# Reshaping a nanobody against a bacterial cytochrome c

The target is a bacterial class I cytochrome c: MKKHLLLILLLSLLGGQAFAEPKHGTAESWTPVRLHAALAAMPEGDVERGAQLHAALFCASCHGERGESLSRHWPALSGQRAPYTYKMMLDYRDGLRHEDARAEMMVVLARMMTEQDMADVAAFYAAQPLPGSAPLKKGHPVNDLVRRGDPQRLITPCASCHGVEGQGGRNETPSLAGQRPEYLVRTLKAFRDNTRHNDVHQGMAQFAWDLTDEEIRALADYYTR

The starting nanobody, numbered sequentially along its chain: QVQLVESGGGSAQPGGSLRLSCAVSGSSFSIGPAGWFRQAPGKQRELVARIMAIDDSINYADSVKGRFTISRDNGWNTVYLQSNSLKPEDSAVYYCNVFFYNSATEAPGLYWGQGTQVTVSS

The two are predicted to dock like this:
Amino acid sequence: MKKHLLLILLLSLLGGQAFAEPKHGTAESWTPVRLHAALAAMPEGDVERGAQLHAALFCASCHGERGESLSRHWPALSGQRAPYTYKMMLDYRDGLRHEDARAEMMVVLARMMTEQDMADVAAFYAAQPLPGSAPLKKGHPVNDLVRRGDPQRLITPCASCHGVEGQGGRNETPSLAGQRPEYLVRTLKAFRDNTRHNDVHQGMAQFAWDLTDEEIRALADYYTR
Amino acid sequence: QVQLVESGGGSAQPGGSLRLSCAVSGSSFSIGPAGWFRQAPGKQRELVARIMAIDDSINYADSVKGRFTISRDNGWNTVYLQSNSLKPEDSAVYYCNVFFYNSATEAPGLYWGQGTQVTVSS
Repeated sequence: MKKHLLLILLLSLLGGQAFAEPKHGTAESWTPVRLHAALAAMPEGDVERGAQLHAALFCASCHGERGESLSRHWPALSGQRAPYTYKMMLDYRDGLRHEDARAEMMVVLARMMTEQDMADVAAFYAAQPLPGSAPLKKGHPVNDLVRRGDPQRLITPCASCHGVEGQGGRNETPSLAGQRPEYLVRTLKAFRDNTRHNDVHQGMAQFAWDLTDEEIRALADYYTR
Repeated sequence: QVQLVESGGGSAQPGGSLRLSCAVSGSSFSIGPAGWFRQAPGKQRELVARIMAIDDSINYADSVKGRFTISRDNGWNTVYLQSNSLKPEDSAVYYCNVFFYNSATEAPGLYWGQGTQVTVSS
């Protein structure tokens, strides 16, 4: 009895030393083949259960009642493409996305969700309207960068993937329309400095590499209408 | 402020049972998902079981299905993991995690307990 207590206490002390947190698991980077297979395996989402999960997981506290975000600090999720939302939840769960303290909260949450839970919330957000869309700004400083890119810096036109209005593309290419500008600035900087690297073959990281801070702010202003 | 205290760990023989408890205390909070995770030396922390406060829906890791049961008391003061038919592979530090909304700060938060060691003889 007392020897078992001492053994338990010693094991607890060893367990306390294991509190030196192991880093997030290193999942394999995405390839197009692996991503295609993962998205093909995405469960059919249940919009009503997704709405219940949105409330029960306190998503609304940061992301708004329907995912439209009432805060400068958290992204809007309403109208977001279901494959993108699903991929982001897998990336959080698997340690591919963890660029800051906000992302770390999402990591813990994603690890408590099943793939069905992820598909359900993704379906719920996709069924919501996109955040309010304002007319495109005429003569915006980054209009040429968005529409034509910059061949000198090997920057692909943003519109080729995200659309001129930021409506998103095929598969997991996210909508940017009406997103919070502070989130877009933070995210582009995270891609540029490689603290966020969950993109396939570092595609967004490569496009962000040579963006200036001024261009990043201007791109955020361009798309978050 | 929320506090989580795990208990009920210890040594067991193969085929034995342990009941882990996670005491949840504090004021001005609402609980979302609650889960039990475990971490063996050199491995990632993995989900064992989780229960949702909204509808009591439960999910288990494949490695524990049919052997472990997650539950909670009526007031969500304690979350339990009944661990039956224990195997040496179940040896790990077990952590309780709760995702909650703190009405005083009007923000969601997450909290981990200190962990409780489970050791199953080989």

Everything said here about structures and binding comes from computational prediction rather than measurement.

## Around the binding loops

The first mutant combined N59T in CDR2 with P108V in CDR3 and was a poorer predicted binder than the starting design. N59 had rested against the target's T114, and P108 against its S61 and C62. The mutant could not be placed reliably on the target, and either change may have been responsible.

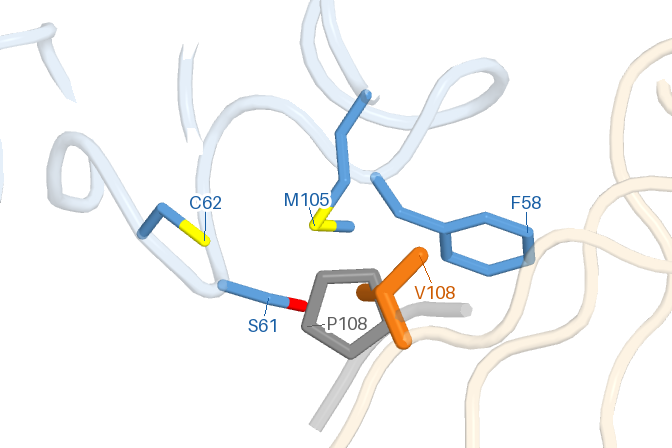
P108V laid onto the earlier design's pose near target F58, S61, C62 and M105, with the old side chain in gray, the new one in orange and target residues in blue. Throughout, dashed lines are the polar contacts of just the one model drawn; a bond that most other predictions lack is treated as absent in the text.

F99N, in CDR3, was predicted to be harmful. The phenylalanine had lain against the target's M105 and L109, and with asparagine no dependable binding mode emerged. A small polar amide is probably a poor partner for those greasy side chains.

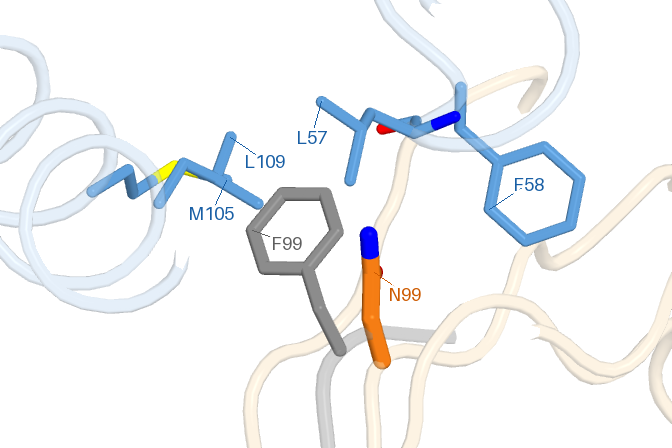
F99N beside target L57, F58, M105 and L109.

G32M, in CDR1, was expected to hurt. The glycine had only grazed the target's A56 and F58, and the mutant's placement was uncertain. There may have been no room for a side chain, or the loop may have needed glycine's backbone freedom.

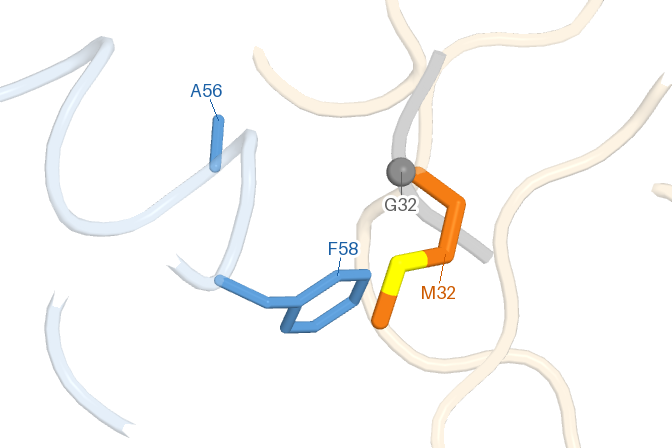
G32M laid onto the earlier design's pose near target A56 and F58.

Pairing R50K in CDR2 with F99L was predicted to destabilize the complex. R50 had formed a salt bridge with the target's D117 and both touched and hydrogen-bonded to M112, through that residue's backbone, despite the like charge of target R49 nearby. Lysine keeps the charge with less reach, while leucine offers target M105 and L109 less surface than phenylalanine. With no trustworthy model of the complex, neither change could be singled out.

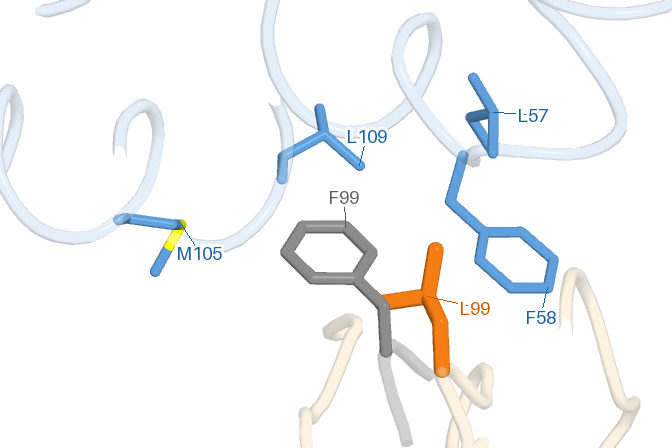
F99L beside target L57, F58, M105 and L109.

P33V, in CDR1, gave a far better predicted binder and became the running best. Valine met the same target residues as proline, L57 and M112, while the nanobody's S30 lost touch with target F58. The contacts alone did not explain so large a gain. Valine may have fitted this hydrophobic spot more snugly, or removing proline's ring may have let the loop settle.

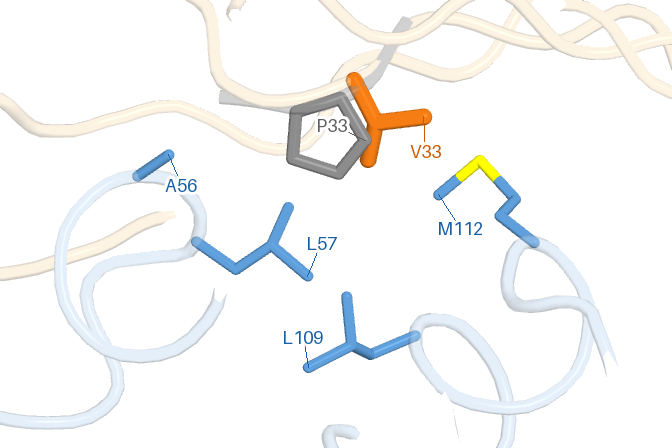
P33V among target A56, L57, L109 and M112.

A107F, in CDR3, was predicted to be helpful and was carried forward. Neither alanine nor phenylalanine made a consistent contact with the target at this stage, so the reason was unclear.

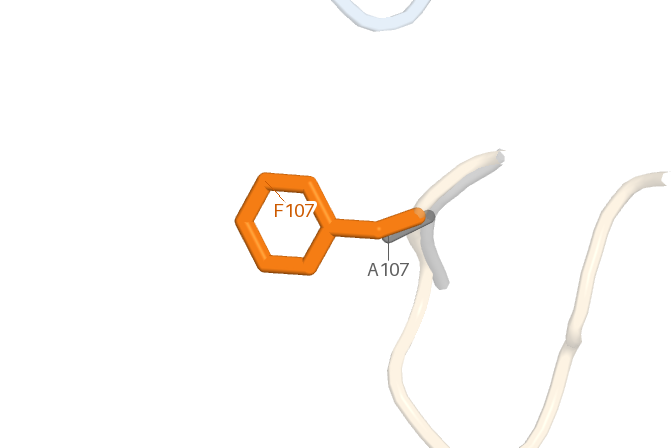
A107F, with no target residue close enough to be drawn.

N59F was expected to hurt badly. Phenylalanine still lay against the target's T114, and the nanobody's N97 even gained contact with target M112. A bulky nonpolar ring may have suited this partly polar site less well than asparagine, though the contacts showed no obvious defect.

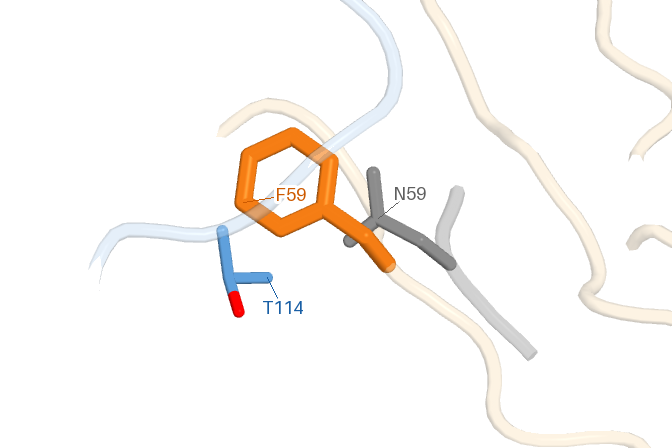
N59F next to target T114.

## The hydrophobic patch around target L57 and L109

V33A was predicted to destabilize the complex severely. Valine had nestled against the target's L57 and M112, whereas the alanine mutant found no convincing position. Since both alanine and proline trailed valine, the site seemed to reward its branched shape, and a lone methyl group probably left space unfilled.

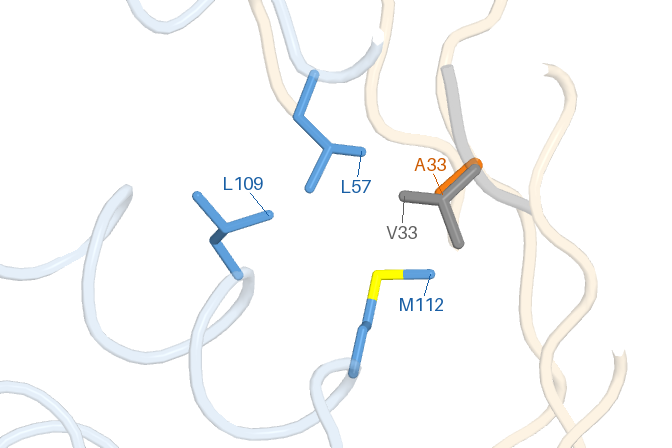
V33A among target L57, L109 and M112.

The CDR3 pair N97R and F99D made a far poorer predicted binder. N97 had only brushed the target's V108 and M112, while F99 had covered its F58, M105 and L109. The mutant's docking was unreliable. Both changes brought charges to a nonpolar surface, where shedding their water would be costly, but their effects could not be separated.

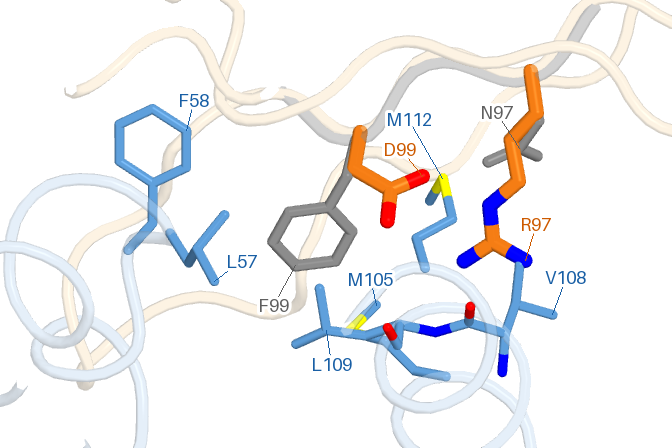
N97R and F99D laid onto the earlier design's pose near target L57, F58, M105, V108, L109 and M112.

Y101W, also in CDR3, was predicted to be harmful. Tryptophan kept tyrosine's contact with the target's F58 and reached S61 as well. Touching more of the target brought no benefit, perhaps because the larger ring was awkward to accommodate.

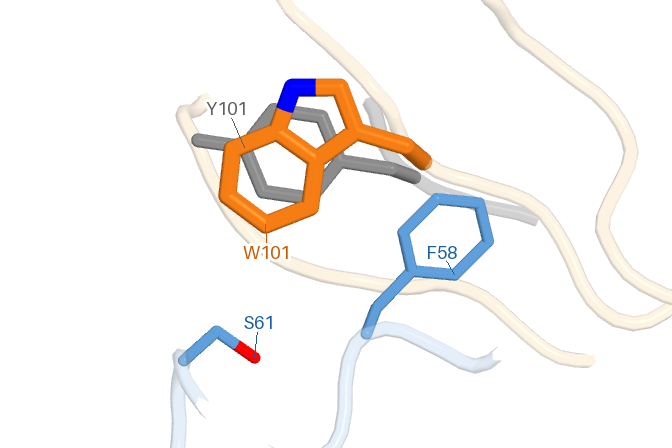
Y101W beside target F58 and S61.

F99W with F100Y was predicted to stabilize the complex, and both changes joined the running best. W99 retained the contacts with target F58, M105 and L109, extended to L57, and formed a hydrogen bond to the L57 backbone. Tryptophan can do both jobs because its broad ring carries an NH donor. Position 100 only skimmed target F58 before and after, making W99 the likelier contributor, although this mutant could not establish that.

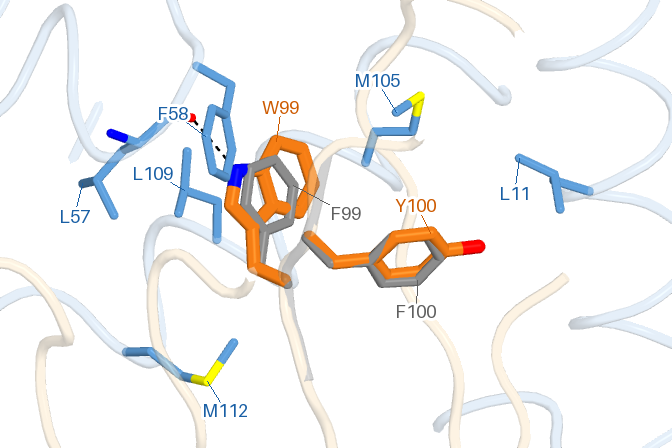
F99W and F100Y, with the old binder laid onto the new pose, near target L11, L57, F58, M105, L109 and M112.

## CDR3 and CDR1 around target F58

N102D was predicted to be harmless but no improvement, so the running best kept its asparagine. Neither side chain made lasting contact with the target, which probably explained why the added negative charge mattered so little.

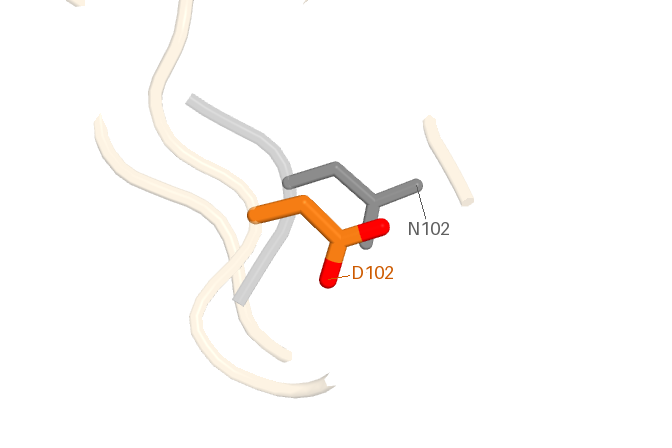
N102D, with no target residue near enough to be shown.

G32A was expected to hurt a great deal. Glycine had lightly touched the target's A56, L57 and F58, and alanine pressed directly on L57 and F58. The nanobody's N97 gained contact with target M112, but V33 lost target L57 and W99 lost target F58. Even a methyl group apparently pushed these neighbors off their partners, consistent with the earlier result for methionine.

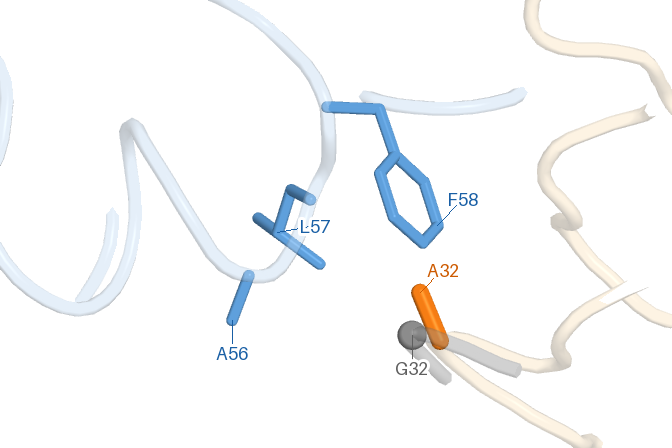
G32A against target A56, L57 and F58.

Y101L with L110S, both in CDR3, gave a better predicted binder and became the running best. Leucine preserved tyrosine's contact with target F58. Serine stayed against target V108 but gave up the old contact with M105. Elsewhere, the nanobody's W99 gained target V108, while its R50 stopped packing against target M112 and sat close to the like-charged target R49. The smaller side chains may have let CDR3 settle differently, but neither change was tested alone.

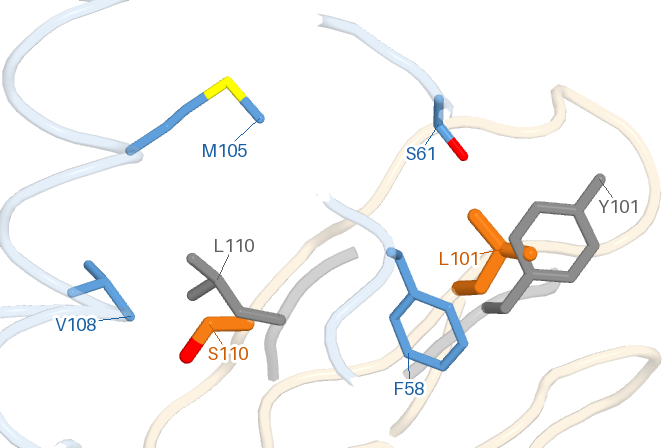
Y101L and L110S near target F58, S61, M105 and V108.

W99F was predicted to be harmful. Phenylalanine kept target F58 and L109 and picked up M105, and the nanobody's R50 again lay against target M112. However, position 99 lost target L57 and V108, along with the hydrogen bond to the L57 backbone, which phenylalanine's ring cannot donate. This single reversal showed that tryptophan itself was favored here, probably for both its reach and its NH group.

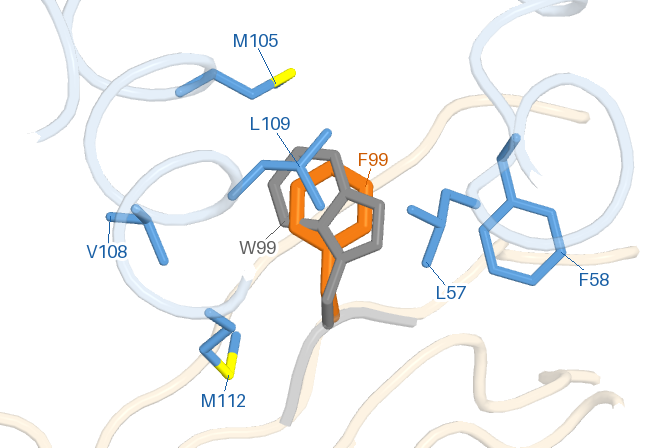
W99F among target L57, F58, M105, V108, L109 and M112.

## The interface as a whole

The best design overall carried P33V, F99W, F100Y, Y101L, A107F and L110S. It was a far better predicted binder than the start, and its interface was modelled with confidence.

Its sequence: QVQLVESGGGSAQPGGSLRLSCAVSGSSFSIGVAGWFRQAPGKQRELVARIMAIDDSINYADSVKGRFTISRDNGWNTVYLQSNSLKPEDSAVYYCNVWYLNSATEFPGSYWGQGTQVTVSS

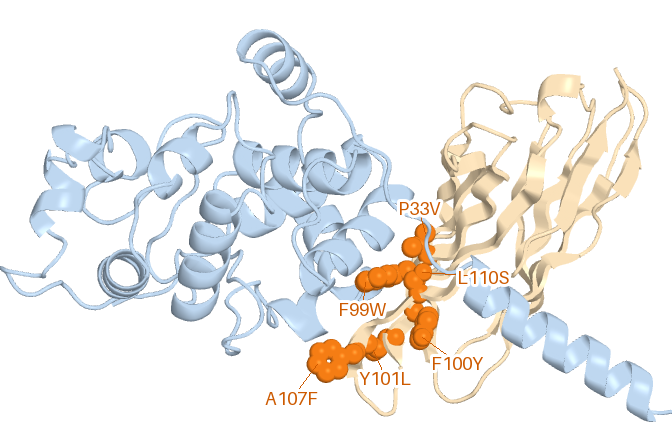
The whole final complex, with the target in pale blue, the binder in pale orange and the side chains that differ from the start as orange spheres.

The predictions favor a binder that covers the target's hydrophobic patch of L57, F58, V108, L109 and M112 with closely fitted side chains. At nanobody position 33, that means a compact branched residue, valine, against target L57 and M112. At position 99 it means tryptophan, which spans much of the patch and hydrogen-bonds to the target's L57 backbone. Position 32 is best left as glycine.

Around this core, the models favor leucine at 101 against target F58 together with serine at 110 against target V108, a preference known only for the pair. Phenylalanine is favored at 107 and lay against target C62 and W74 in the final model, though those contacts were not evident when it was introduced. Y100 has no demonstrated benefit of its own, and position 102 accepts asparagine or aspartate.

CDR2 supplies R50 for the salt bridge to target D117 and the hydrogen bond to the M112 backbone, N59 against target T114, and the nonpolar M52 and I54 along the target helix from Q52 to L57. In the framework, F37 meets target R111 and M112, while Q44, R45 and W112 reach target G25, P22 and E21, respectively. Of these supporting positions, only 59 was changed alone.

The predictions argue against adding a side chain at 32, using alanine or proline at 33, placing a smaller or polar residue at 99, and putting phenylalanine at 59 or tryptophan at 101. Extra contact is not enough on this target, especially when it comes at the expense of the fit of V33 and W99.